# Interface edits in a minibinder against a Chitinophaga DUF3077 protein

The target is a DUF3077 domain-containing protein from Chitinophaga.

Target sequence: MKKNDIIMGDKISVHNSAIGAMGRGAVNYGPVSTSKEKYDYPIILEELQKLKNALYTAPQNDEQIIALSAVIHAEDAARNEDGPAMTTHLKKLGTWVFNLARDIGVNVVASIITQ

Starting binder sequence: SLEAIKATLVERYKYTERILEYLRNKLKEGRRVKLYQSFFNTYSDTLIELGEQIEEVEIMMIEEAMNN

Every structure and outcome here is a computed prediction, not a laboratory measurement.

## 1. Y15R

Y15R, in the binder's first helix, ranks lower than the starting design, which remains the current lead. Tyr15 packs against the target's Tyr56 and Gln60 and hydrogen-bonds to its Gln64 and the backbone of its Ala58. The candidate cannot be placed reliably, but a flexible, charged arginine is plausibly a poor substitute for that ring.

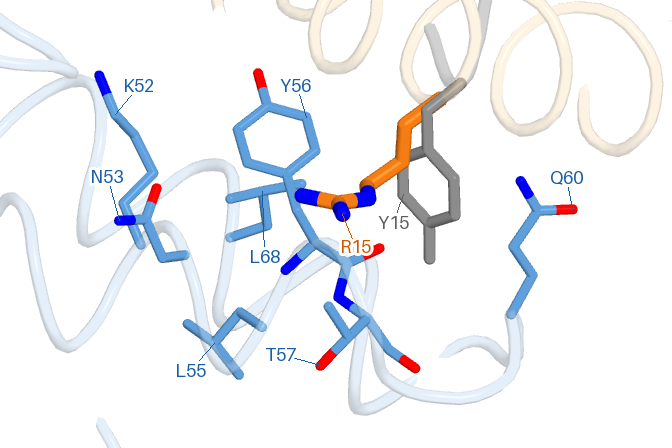
Y15R overlaid on the earlier pose, with the old side chain gray, the new one orange and target residues, including Tyr56 and Gln60, blue. Each close-up shows one of several predicted models, with close polar atoms joined by dashes; the description keeps to bonds found in a majority of the models.

## 2. R12L, R32H and T42L

With R12L, R32H and T42L together, the modelled interaction gets weaker. In the current lead, Arg12 hydrogen-bonds to target Asn53 and rests on target Tyr56, the loop residue Arg32 forms a salt bridge with target Asp62, and Thr42 in the second helix meets target His73. The new contacts are uncertain, and no single edit can be blamed.

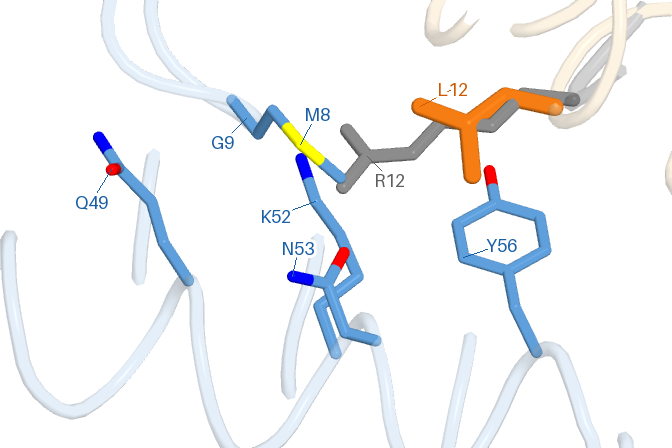
R12L overlaid on the earlier pose, near target Lys52, Asn53 and Tyr56.

## 3. I19Q

The I19Q candidate is predicted to bind more weakly. Ile19, in the first helix, lies against the target's Gln60 and Ile65. Glutamine's placement is unresolved, but its polar amide probably suits the hydrophobic surface of target Ile65 less well.

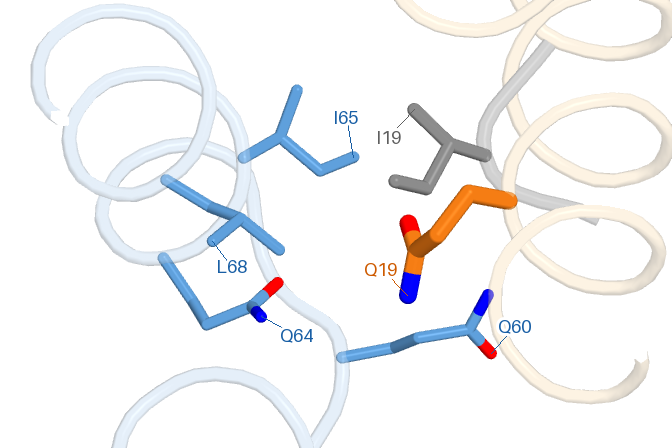
I19Q beside target Gln60, Gln64, Ile65 and Leu68.

## 4. R32M

R32M alone ranks lower than the current lead. Methionine keeps a long side chain in the binder's loop but has no charge to pair with target Asp62. No dependable arrangement emerges for the candidate, and loss of the salt bridge is the likely cause.

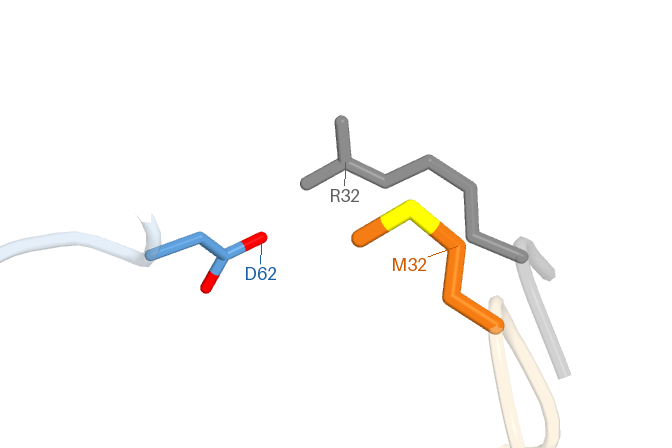
R32M beside target Asp62.

## 5. L23V, T42K and T46V

Under L23V, T42K and T46V, the modelled interface deteriorates. Before the edits, Leu23 grazes target Ile65, Thr42 sits against target His73, and Thr46 just reaches target Tyr56 and Ile72. A shorter side chain at 23, a charge at 42 or a missing hydroxyl at 46 could each contribute, and the uncertain model does not separate them.

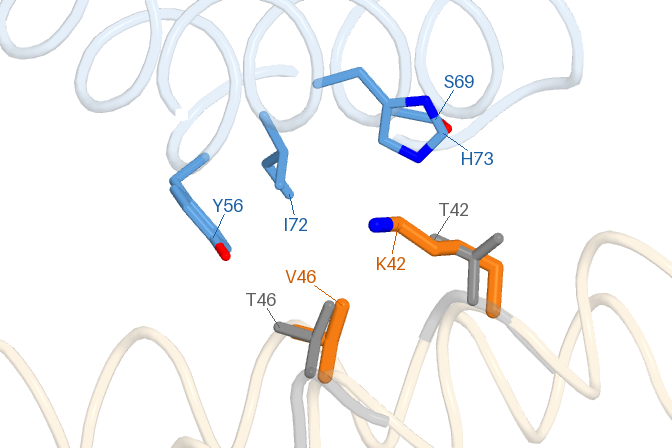
T42K and T46V with target Tyr56, Ser69, Ile72 and His73.

## 6. Y43L

Y43L, in the second helix, makes the modelled interaction weaker. Tyr43 covers the target's Ile65, Leu68 and Ser69 and hydrogen-bonds to the backbone of Ile65 and Ser69. Leucine's contacts cannot be assigned. It is hydrophobic but shorter and branched, so it may fill this stretch of the target helix less completely than a flat ring.

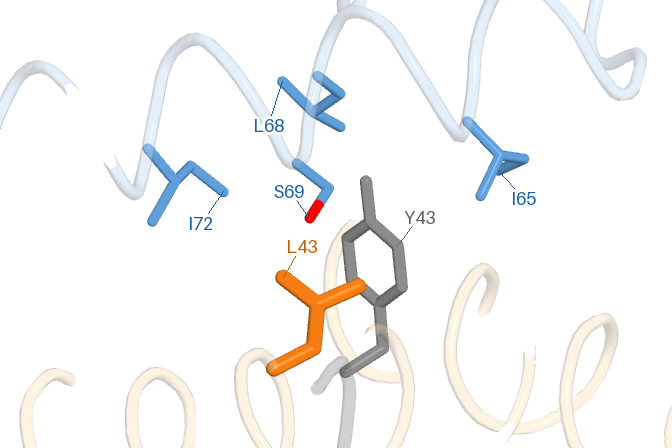
Y43L facing target Ile65, Leu68, Ser69 and Ile72.

## 7. E11H

The E11H candidate ranks higher and becomes the current lead. Glu11, in the first helix, has no consistent partner, whereas His11 hydrogen-bonds to the backbone of target Tyr56. The binder also shifts, so that its Tyr15 gains a hydrogen bond to the backbone of target Leu55 and, through its own backbone, one to target Gln60. The benefit may come from the histidine's bond, the repositioning or both.

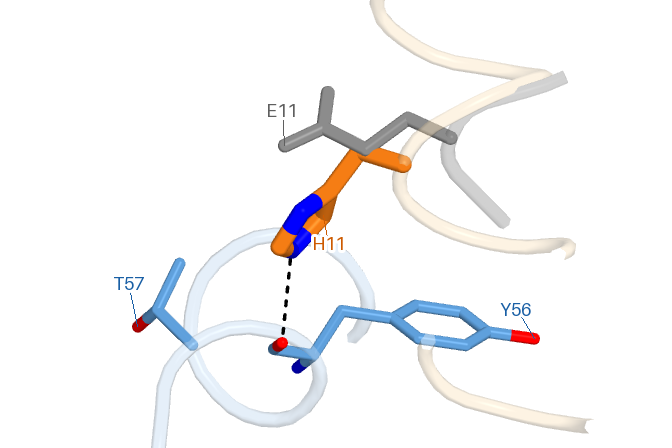
E11H next to target Tyr56 and Thr57.

## 8. R12W, Y22A and Y36K

Adding R12W, Y22A and Y36K to the His11 lead gives a candidate predicted to bind far more weakly. In that lead, Arg12 hydrogen-bonds to target Gln49 and Asn53. Tyr22 and Tyr36, one on each binder helix, both hydrogen-bond to target Asp62, and Tyr22 also contacts target Asn61 and Ile65. Stripping partners from Asp62 is a plausible cause, but the candidate has no trustworthy placement and the bulky tryptophan may contribute too.

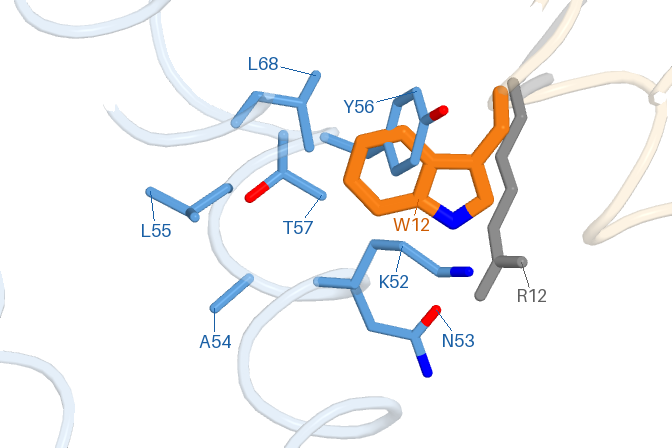
R12W superimposed on the earlier pose, near target Lys52, Asn53 and Tyr56.

## 9. I19Y

With I19Y, the modelled interface deteriorates sharply. The compact Ile19 fits against target Gln60 and Ile65, while the tyrosine candidate finds no well-defined position. The larger ring may be hard to accommodate among the neighbouring side chains of this particular lead, although the contacts do not establish that.

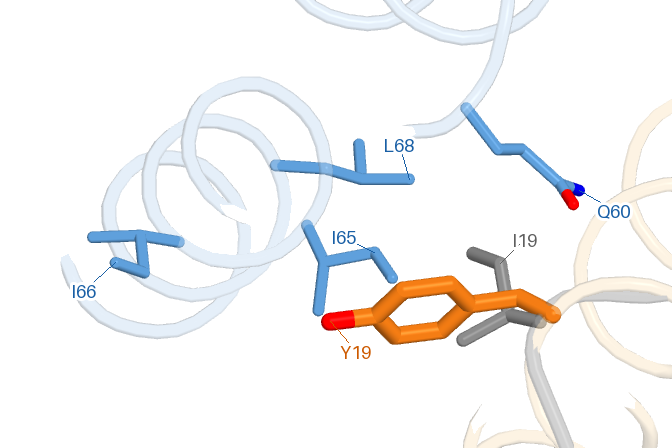
I19Y superimposed on the earlier pose, among target Gln60, Ile65, Ile66 and Leu68.

## 10. Y43L

Y43L, now made in the His11 lead, ranks far lower. Tyr43 still lies across target Ile65, Leu68 and Ser69 in this lead, and the leucine candidate again cannot be positioned with confidence. The added contacts on the first helix apparently do not compensate for losing the ring on the second.

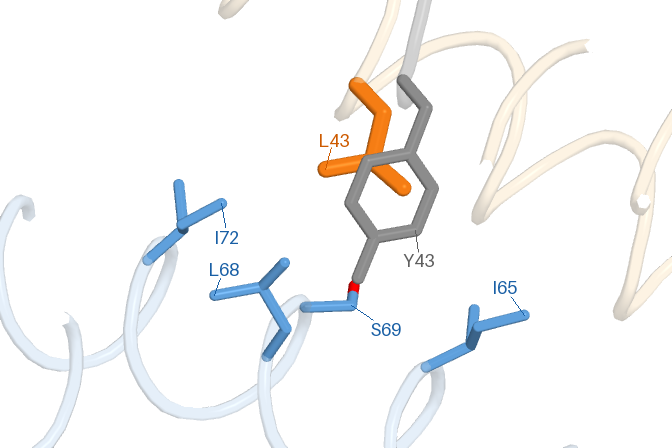
Y43L beside target Ile65, Leu68, Ser69 and Ile72.

## 11. Y43I

After Y43I, the modelled interaction gets much weaker. Isoleucine branches close to the backbone and lacks the reach that Tyr43 has toward target Ile65, Leu68 and Ser69. Its own contacts are undetermined, but together with leucine it suggests that hydrophobicity alone is insufficient here.

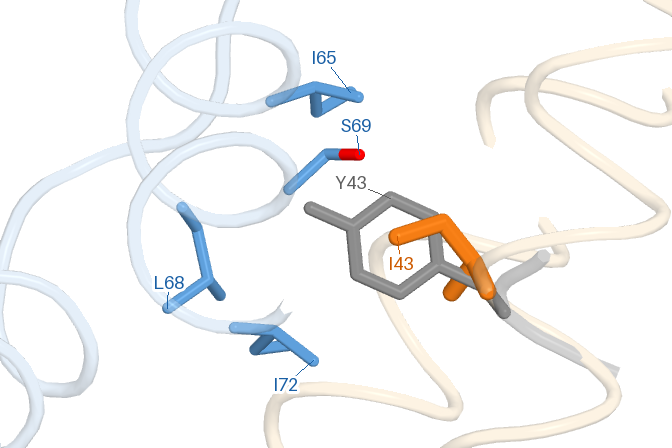
Y43I overlaid on the earlier pose, facing target Ile65, Leu68, Ser69 and Ile72.

## 12. R12V, R18M and Y43R

The combination of R12V, R18M and Y43R ranks far below the current lead. Valine cannot reproduce the hydrogen bonds from Arg12 to target Gln49 and Asn53, methionine replaces an arginine that only brushes target Gln60, and Arg43 substitutes a charge for the ring beside target Ile65 and Leu68. The last looks chemically unfavorable, but the geometry is unreliable and its share of the loss is unknown.

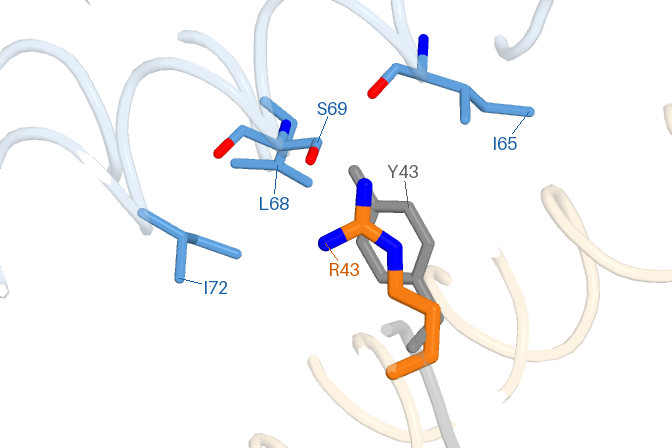
Y43R overlaid on the earlier pose, with target Ile65, Leu68, Ser69 and Ile72.

## 13. L50D

The L50D candidate is predicted to bind much more weakly. Leu50, in the second helix, makes only marginal contact with target Tyr56, which does not explain so large an effect. Aspartate is charged and a poor helix former, so it may disturb the binder's own structure, though the model leaves its position unclear.

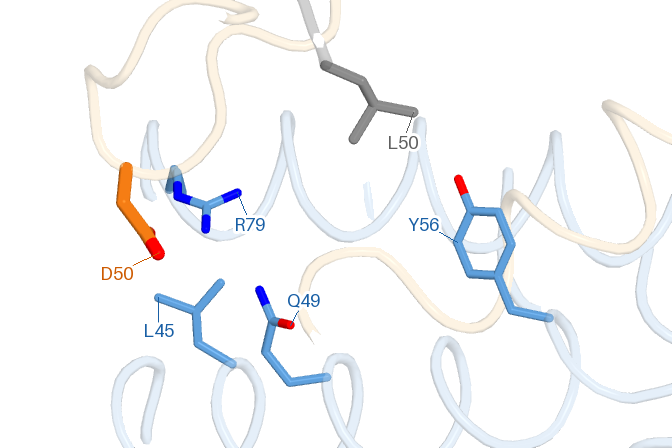
L50D superimposed on the earlier pose, near target Leu45, Gln49, Tyr56 and Arg79.

## 14. Y36V

Y36V greatly weakens the modelled interaction and leaves the complex poorly defined. Tyr36 both leans on target Asp62 and hydrogen-bonds to it. Valine has no hydroxyl and is much shorter, so the loss may reflect missing packing as well as the missing bond.

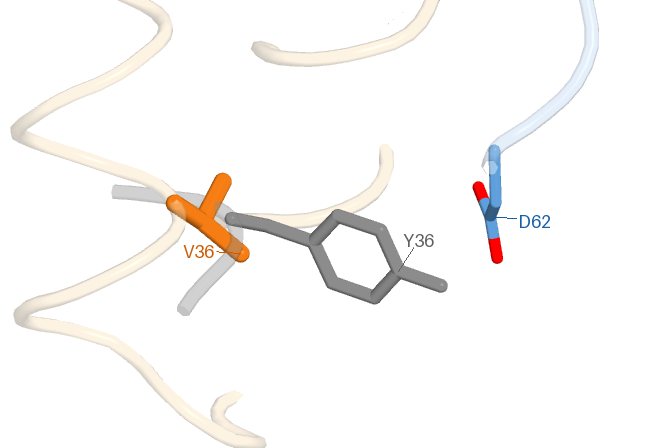
Y36V next to target Asp62.

## 15. L23A

With L23A, the candidate ranks far lower and has no clear placement. Leu23, in the first helix, only skims target Ile65, so direct contact accounts for little of this. The leucine may instead brace nearby binder side chains, a role that the small alanine would fill poorly.

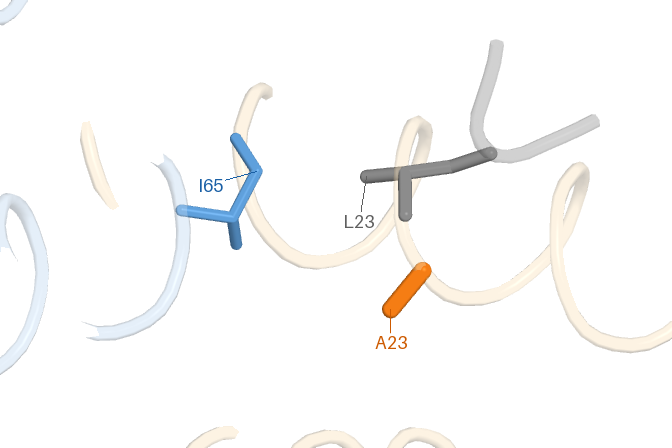
L23A near target Ile65.

## 16. I19R

I19R causes the modelled interface to deteriorate markedly. It exchanges the nonpolar packing of Ile19 against target Gln60 and Ile65 for a long, charged side chain whose contacts are unresolved. As with glutamine, the result suggests that this site prefers a largely hydrophobic surface.

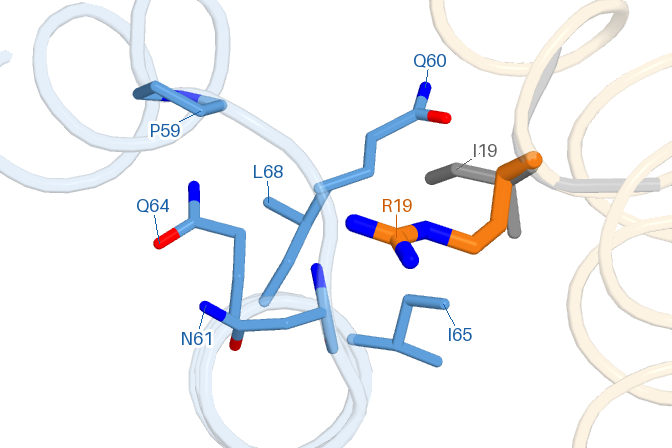
I19R overlaid on the earlier pose, among target Gln60, Gln64, Ile65 and Leu68.

## 17. R12Q

The R12Q candidate is predicted to bind more tightly and becomes the current lead, retaining His11. Gln12 keeps the hydrogen bond to target Asn53 and the packing against target Tyr56, but drops the bond to target Gln49. It also removes a positive charge from beside target Lys52, which probably relieves repulsion.

The binder moves as well, and its Thr16 gains a hydrogen bond to target Tyr56. Binder Tyr15 loses its bonds to target Leu55 and Gln60, and binder Tyr36 its bond to target Asp62, so these bonds appear dispensable.

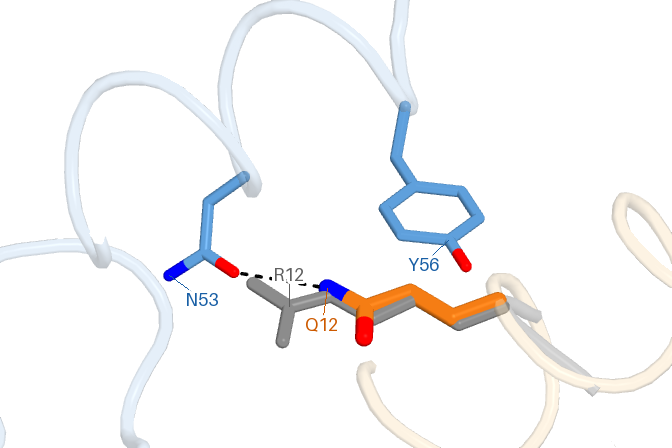
R12Q beside target Asn53 and Tyr56, with the earlier binder overlaid on the candidate's pose.

## 18. I19Y, F39L and Y43F

With I19Y, F39L and Y43F together, the modelled interaction gets much stronger, and all three edits are kept. Tyr19 retains contact with the target's Gln60 and Ile65, extends to its Tyr56 and Leu68, and hydrogen-bonds to its Gln64. In the second helix, Leu39 lies against target Ile65 and Ile66, where Phe39 met Ile66 and Ser69. Phe43 gives up tyrosine's backbone hydrogen bonds but still covers target Ile65, Leu68, Ser69 and Ile72.

As the binder resettles, its Leu35 reaches target Ile66 and its Tyr36 regains packing and a hydrogen bond with target Asp62. Its Tyr15 loses the bond to target Ala58 and the packing against target Gln60.

I19Y alone ranks far lower in candidate 9, so its effect seems to depend on context. The smaller residues at 39 and 43 may make room for the ring, but Gln12 is also new since that candidate, and no one edit can take the credit.

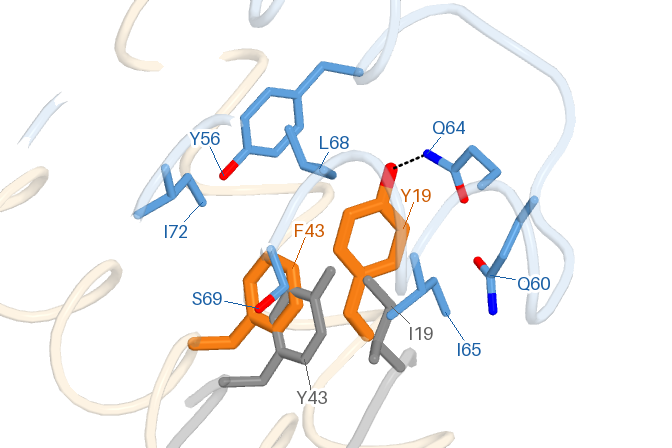
Y43F and I19Y with target Tyr56, Gln60, Gln64, Ile65, Leu68, Ser69 and Ile72.

## What the predictions favor

Candidate 18 is the best design overall and ranks far higher than the start. It carries E11H, R12Q, I19Y, F39L and Y43F.

Final binder sequence: SLEAIKATLVHQYKYTERYLEYLRNKLKEGRRVKLYQSLFNTFSDTLIELGEQIEEVEIMMIEEAMNN

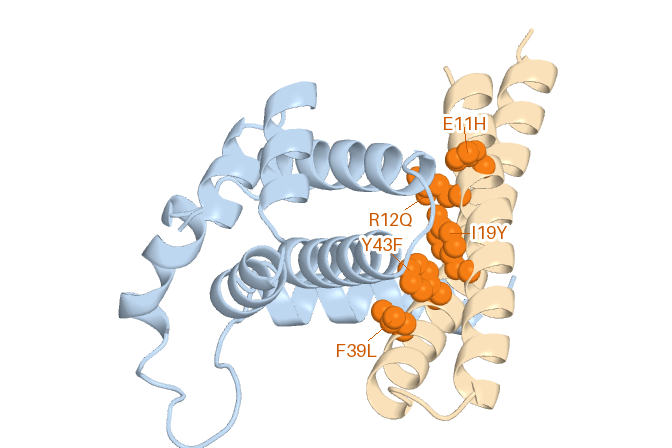
The whole final complex, with the target pale blue, the binder pale orange and side chains that differ from the start as orange spheres.

The predictions favor a binder that covers the target's Tyr56, Ile65, Ile66, Leu68 and Ile72 with well-fitted nonpolar surfaces. At the centre, binder position 43 does best with an aromatic ring, whose hydroxyl appears unnecessary in the final setting. Position 19 accepts isoleucine, or tyrosine in the company of Gln12, Leu39 and Phe43, a combination best transferred as a set. Binder Tyr15 and Leu35 extend the packing to target Tyr56 and Ile66, respectively.

Polar contacts flank this centre. On one side, target Asp62 is best served by the positive charge of binder Arg32, together with Tyr22 and Tyr36. On the other, the models prefer histidine to glutamate at 11, where it ends up against target Thr57, and neutral glutamine to arginine at 12. Binder Thr16 and Thr42 add hydrogen bonds to target Tyr56 and His73, respectively.

The predictions argue against arginine at binder position 15, glutamine or arginine at 19, leucine or isoleucine at 43, and removing the charge at 32 or the ring at 36. They also favor keeping binder Leu23 and Leu50: both make little contact with the target, yet shrinking the first to alanine or changing the second to aspartate greatly weakens the modelled interaction.